User: My target is an HTH marR-type domain-containing protein from Enterococcaceae: MTFAEEAERELMQLLVQNRHGAFSKIEKSSKGANIVIKVLDRLGEPTNPKQLAETLNLSTARIAAVLGNLEKRGLISRTMDPDDRRRINVSLTDSGRKAAKAEKQEMRNKIIRVFELMGEDDTKKYLELTVKFVDYSKKLSMEGESDQ

My starting design is a 72-residue minibinder: SESEAVKEAKEYLSNALDTEEDNPVLGFQLATLIIIFVNTQIAKSDSPEEKKQLEKVLKLVVYFKDVLVGDN

This is the structural model for those sequences.
Amino acid sequence: MTFAEEAERELMQLLVQNRHGAFSKIEKSSKGANIVIKVLDRLGEPTNPKQLAETLNLSTARIAAVLGNLEKRGLISRTMDPDDRRRINVSLTDSGRKAAKAEKQEMRNKIIRVFELMGEDDTKKYLELTVKFVDYSKKLSMEGESDQ
Amino acid sequence: SESEAVKEAKEYLSNALDTEEDNPVLGFQLATLIIIFVNTQIAKSDSPEEKKQLEKVLKLVVYFKDVLVGDN
């Protein structure tokens, strides 16, 4: 096994592993609430449960549960689609918009704290290597595309 | 039927979405790693159908990552 094959295996292990303490399994009414309010905030306009499920690659049952949780918390509202009265449009409330923005700010603050803990030198190395890896990945995708 | 690479990519995305709920920073890092994985699988695939399915997953993961940190 080459170093690159071993590296690919290690990368895949990172994709499925959870760390103890950092990933406490605390029950919430419905997982996915944070990402749904962030998606709704990014859209800036009403959407529907089917579009959310497709955008997030989640089942319709899971989206329905998340939307029910968010509505109970007053973070979304459901209104009738003016162009199709059988459809329900989903949008953020004012409280939902505030919650989405607060979550994004908290995430940015946590990212800053992680870099502070890594220190300047390790942060610079991490960013350099990440950019390099992404650049090679893009070049490989363009080479495959040109063969078409 | 879906290839193993497509099944894995979808599972990784689902795990990143679950992780984001409790640890948004790690969810963002997982999204970055998934993009790298999917691009690697696209590059080595000989199947046009597999590439098409992987490109769909890639778009979803890129969108997910953008939602986490996007807008500014």
């Amino acid at each position: 096994m080459t170093f690159a094959e071993e590296a690919e295996r290690e990368l895949m292990q990172l994709l499925v592993q959870n760390r103890h303490g950092a990933f406490s399994k605390i029950e919430k009414s419905s997982k996915g609430a944070n990402i749904v309010i962030k998606v709704l905030d990014r859209l800036g306009e009403p959407t529907n449960p089917k579009q959310l499920a497709e955008t997030l690659n989640l089942s319709t049952a899971r989206i329905a549960a998340v939307l029910g949780n968010l509505e109970k918390r007053g973070l979304i509202s459901r209104t009738m689609d003016p162009d199709d009265r059988r459809r329900i449009n989903v949008s953020l409330t004012d409280s939902g918009r505030k919650a989405a923005k607060a979550e994004k700010q908290e995430m940015r603050n946590k990212i800053i704290r992680v870099f502070e803990l890594m220190g300047e030198d390790d942060t610079k190395k991490y960013l350099e290597l990440t950019v390099k890896f992404v650049d090679y990945s893009k070049k490989l995708s363009m080479e495959g595309e040109s063969d078409q | 039927s879906e290839s193993e690479a497509v099944k894995e990519a979808k599972e990784y995305l689902s795990n990143a979405l679950d992780t984001e709920e409790d640890n948004p920073v790690l969810g963002f890092q997982l999204a970055t790693l998934i993009i790298i994985f999917v691009n690697t699988q696209i590059a080595k695939s000989d199947s046009p159908e597999e590439k098409k399915q992987l490109e769909k997953v890639l778009k979803l993961v890129v969108y997910f990552k953008d939602v986490l940190v996007g807008d500014n």

How does it sit on the target?

Advisor: Every structure and outcome here is computed, and none is measured. The binder uses three helices. Helix 1 sets acidic side chains against target K31, K38 and R62. Helix 2 lays mostly nonpolar residues on target L11, L15, M107 and F133, while helix 3 covers target I35, V39, R42 and T55.

User: Is it true that the binder replacement P24L would leave binding unaffected?

Advisor: P24, in helix 2, rests on target M107. No, predicted binding drops. The variant cannot be placed reliably, but proline's rigidity may help set the start of this helix.

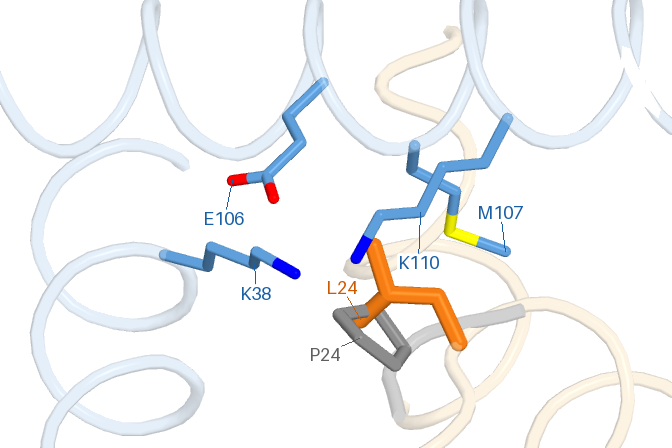
P24L near target M107 and K110, with the old side chain gray, the new one orange and target residues blue. Each close-up shows one of several predicted models, with close polar atoms joined by dashes; some don't hold up in repeat predictions, and the text doesn't count them.

User: Can you tell me whether E21L damages the interface?

Advisor: E21, in helix 1, touches target K31 and hydrogen-bonds to the backbone of target G32, A33 and N34. Yes, modelled binding suffers. The new pose is uncertain, but a leucine side chain cannot accept those hydrogen bonds, which probably explains the loss.

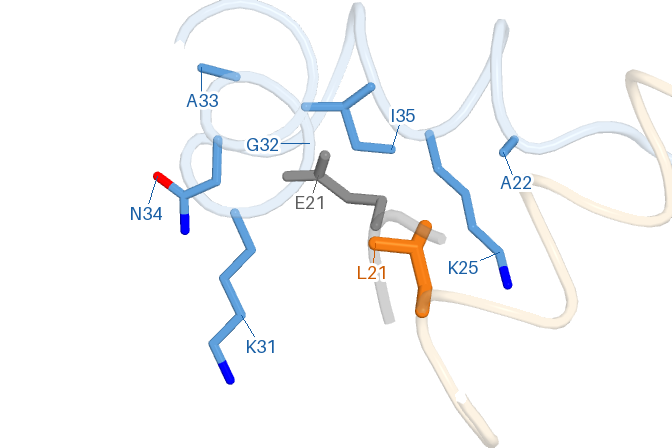
E21L beside target K31, G32, A33 and N34.

User: I only have budget for variants that improve binding. Does N23P qualify?

Advisor: N23 sits in a loop without lasting target contact. It doesn't qualify; predicted binding goes down. No dependable pose emerges, so contacts offer no explanation. A second proline beside binder P24 might strain the turn.

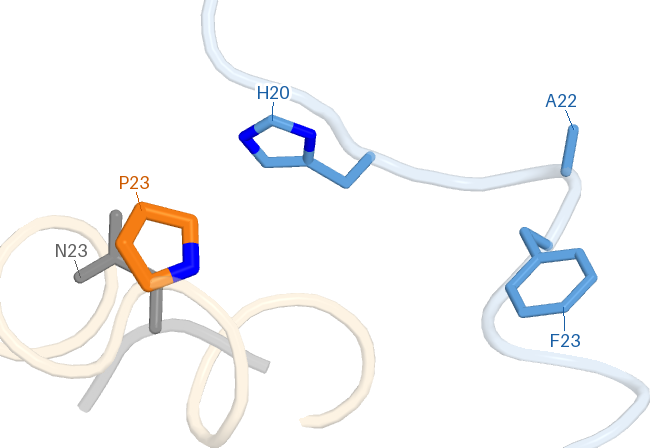
N23P near target H20, A22 and F23.

User: Would one anticipate A43V binding less well than the best design so far?

Advisor: A43, in helix 2, touches target L140. No, comparable binding is anticipated, though the variant's placement is doubtful. The extra bulk brings no evident benefit, and the starting design stays.

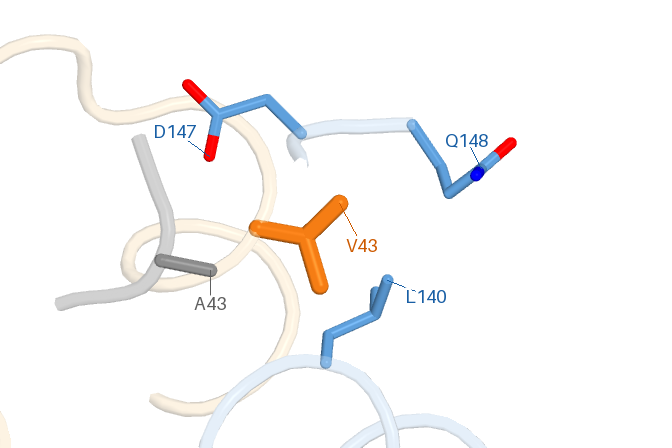
A43V with target L140, D147 and Q148.

User: Would Y12F leave binding unaffected?

Advisor: Y12, in helix 1, lies against target L15 and V16. Yes, predicted binding is essentially unaffected. F12 retains the contact with target L15, suggesting that the hydroxyl is dispensable.

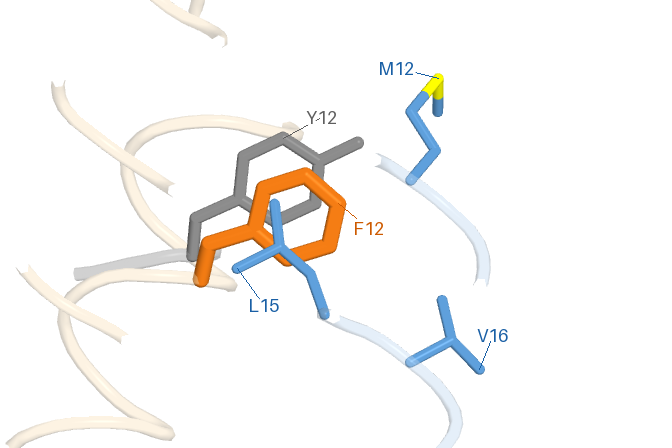
Y12F beside target M12, L15 and V16.

User: Does L60Q damage the interface?

Advisor: L60, in helix 3, rests against target T55 and N57. No, it is predicted to benefit binding greatly. Q60 still touches target N57 and adds a hydrogen bond to the backbone of target E54. An amide probably suits this polar patch better than a hydrocarbon does. Elsewhere, binder N15 and L30 gain contacts with target N18. This becomes the best design so far.

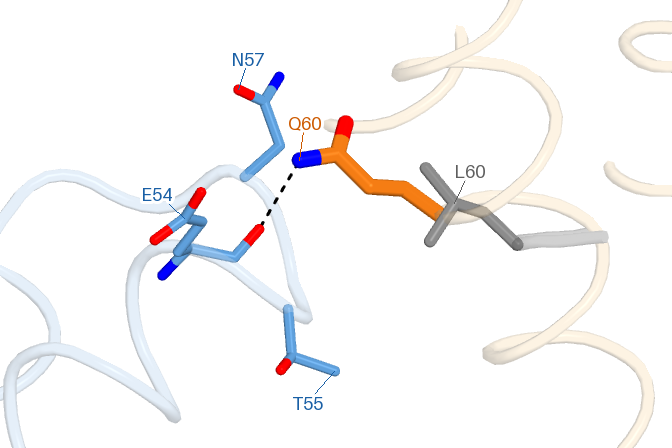
L60Q with target E54, T55 and N57.

User: Does E20R with Q29N, added to that design, earn a place in my budget?

Advisor: E20, in helix 1, forms a salt bridge with target K38, while Q29, in helix 2, grazes target Y126. It doesn't; predicted binding falls sharply, with no trustworthy pose. Putting a positive charge beside that lysine is a plausible cause, but the two replacements cannot be judged separately.

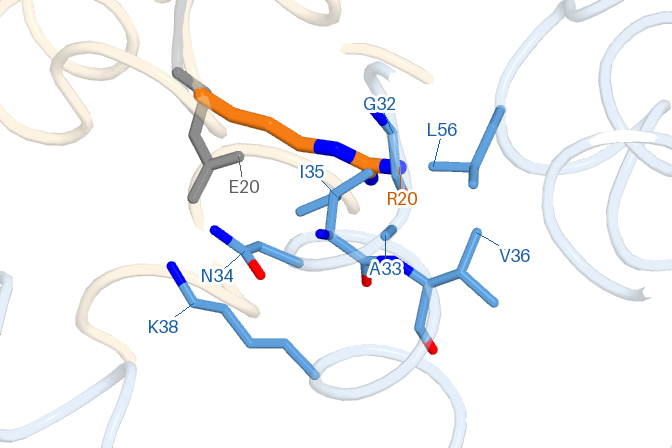
E20R laid onto the earlier design's pose, near target N34, I35 and K38.

User: Should I expect weaker binding from K56H?

Advisor: K56, in helix 3, has no persistent target contact in this design. No, comparable binding is expected. Histidine finds no steady partner either, which may be why little changes.

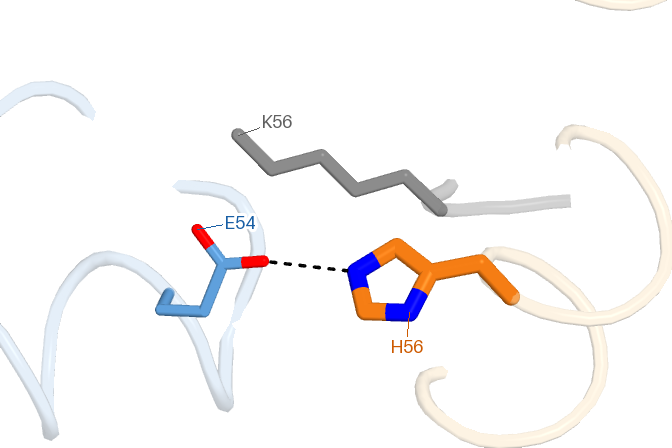
K56H near target E54.

User: Is it true that Q60Y would make no difference?

Advisor: Q60 hydrogen-bonds to the target E54 backbone and touches target N57. No, predicted binding drops steeply. The variant's position is unresolved, but a bulky, rigid ring probably cannot reproduce glutamine's hydrogen-bond geometry.

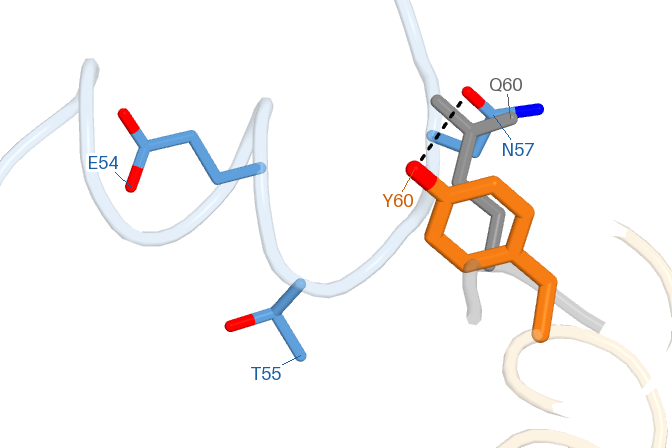
Q60Y beside target E54, T55 and N57.

User: Can you tell me whether L17M with Y63W harms the interface?

Advisor: L17, in helix 1, touches target I35, L56 and L58, and Y63, in helix 3, covers target V39, R42 and T55. Yes, modelled binding suffers. M17 loses target I35, and W63 loses target R42. Other contacts shift too, with the salt bridge to target K31 passing from binder D22 to D18. The new shapes may fit less well, though neither can be blamed alone.

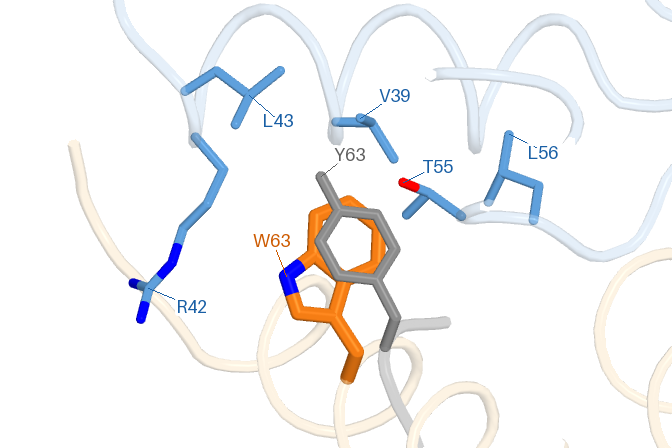
Y63W with target V39, R42 and T55.

User: Does Y12F with Q60R qualify as an improvement?

Advisor: Y12 now touches target L15, while Q60 engages target E54 and N57. It doesn't; predicted binding goes down. F12 contacts target M12 and L15, and R60 hydrogen-bonds to target N57 but gives up the backbone bond to target E54. Since Y12F alone is neutral in the starting design, arginine is the likelier cause.

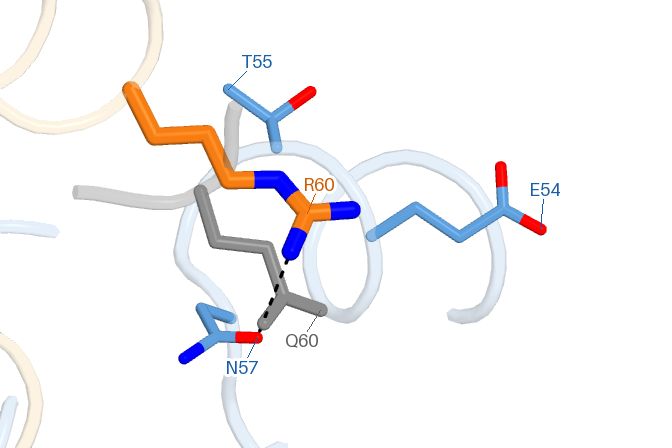
Q60R near target E54, T55 and N57.

User: Would one anticipate L13F with S14E binding less well than the best design so far?

Advisor: Both sit in helix 1, where L13 only brushes target L56 and N57, and S14 has no regular target partner. No, one would anticipate better binding. F13 settles against those two residues, E14 forms a salt bridge with target R62, and the backbone of binder E21 gains a hydrogen bond to target N34. Fuller packing and charge pairing may both contribute, in unknown shares. Both replacements are carried forward alongside L60Q.

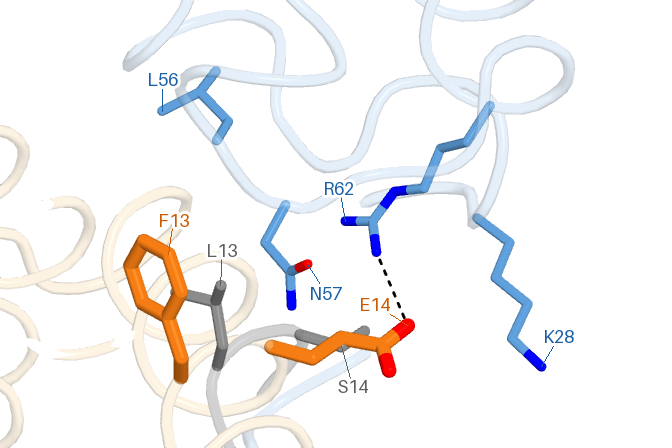
L13F and S14E with target K28, L56, N57 and R62.

User: Would Y63N with G70Q leave binding unaffected?

Advisor: Y63 lies across target V39, R42 and T55, and the backbone of loop residue G70 hydrogen-bonds to target K104. No, binding is predicted to drop. Both new side chains hydrogen-bond to target R42, and the backbone bond survives. Those polar contacts may fail to repay the lost aromatic packing, although neither replacement is isolated here.

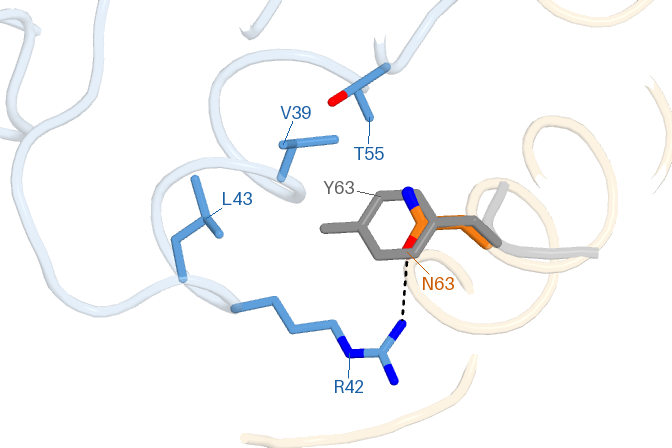
Y63N beside target V39, R42 and T55.

User: Does N72Y damage the interface?

Advisor: N72, at the binder's C-terminus, hydrogen-bonds to target D41. No, modelled binding holds. Y72 leans on target R108 instead. Binder E14 gains a salt bridge with target K28, while binder G70 loses its bond to target K104. These exchanges may cancel out, and N72 stays.

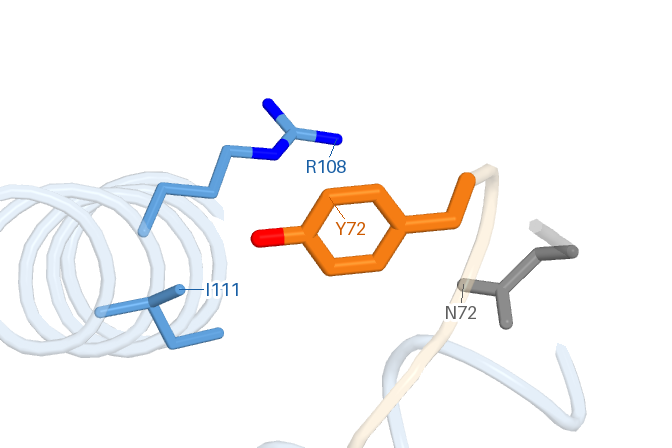
N72Y near target R108 and I111, with the old binder laid onto the new pose.

User: Does L17I qualify for my budget?

Advisor: L17 sits against target I35, L56 and L58. It qualifies; predicted binding goes up. I17 keeps target L56 and L58 but loses target I35, and binder D18 no longer rests on target K31, so the contacts don't explain the gain. Isoleucine's branching close to the backbone may fit this nonpolar patch better. L17I joins the best design so far.

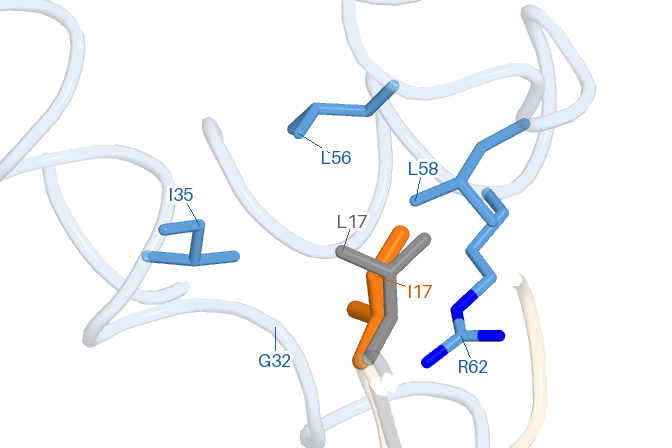
L17I with target I35, L56 and L58.

User: Would one expect G70D to weaken binding?

Advisor: G70 bonds to target K104 through its backbone. No, comparable binding is expected. D70 preserves that bond and adds a salt bridge with target R42. An ion pair on a loop may barely repay the cost of shedding water and losing mobility. G70 is retained.

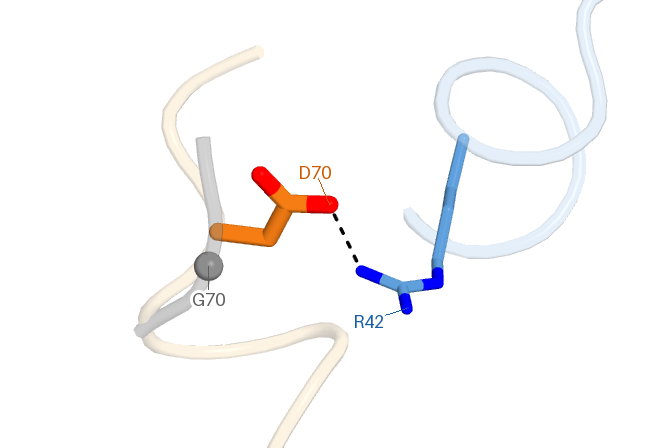
G70D beside target R42.

User: Is it true that L30D would leave binding unaffected?

Advisor: L30, in helix 2, touches target L15 and N18. Yes, predicted binding is essentially unaffected. D30 still meets target L15 and hydrogen-bonds to target N18, perhaps offsetting the loss of nonpolar surface. The replacement is not carried forward.

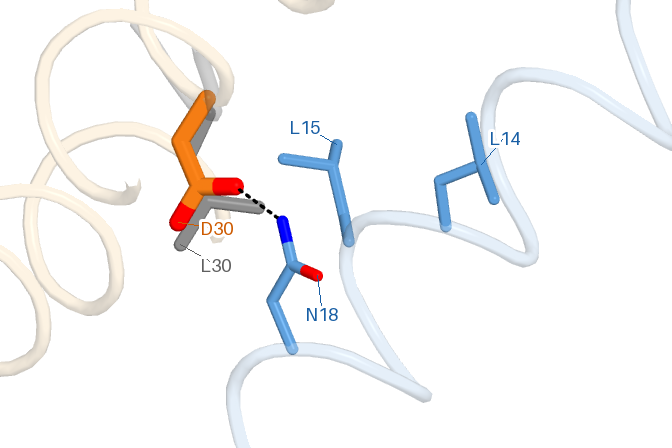
L30D with target L14, L15 and N18.

User: Which design comes out best overall?

Advisor: The one carrying L13F, S14E, L17I and L60Q is predicted to bind far better than the start, and its interface is modelled with confidence. Its sequence is: SESEAVKEAKEYFENAIDTEEDNPVLGFQLATLIIIFVNTQIAKSDSPEEKKQLEKVLKQVVYFKDVLVGDN

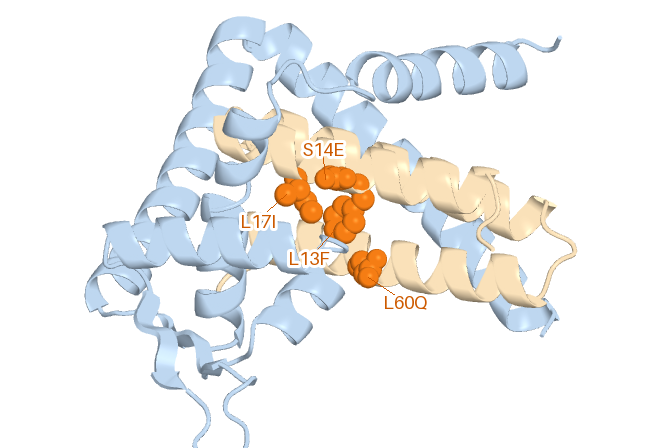
The whole final complex, with the target pale blue, the binder pale orange and the side chains that differ from the start as orange spheres.

User: What does this target want from a binder?

Advisor: The predictions favor a close chemical match to the target stretch from E54 to R62. At binder position 60 they prefer glutamine, whose amide reaches the target E54 backbone, over leucine, arginine or tyrosine. At position 17 they prefer isoleucine to leucine against target L56 and L58. They also favor, as a pair, an aromatic F13 on target L56 and N57 and an acidic E14 facing target R62.

Elsewhere, they support keeping binder E21 for the backbone of target G32 to N34, and binder N23 and P24 at the turn into helix 2. An acidic E20 facing target K38 and an aromatic Y63 over target V39, R42 and T55 also look worth keeping, although that evidence comes from paired replacements. Nonpolar binder residues L33, I36, F64, V67 and L68 supply further packing, but no variant tests them.

The predictions argue against trading the hydrogen-bonding side chains at binder positions 21 and 60 for greasy ones, putting proline at 23 and, less certainly, reversing the charge at 20. Positions 12, 30, 43, 56, 70 and 72 tolerate the single replacements tried without gaining from them, so a new contact, even a salt bridge, does not by itself mean better predicted binding.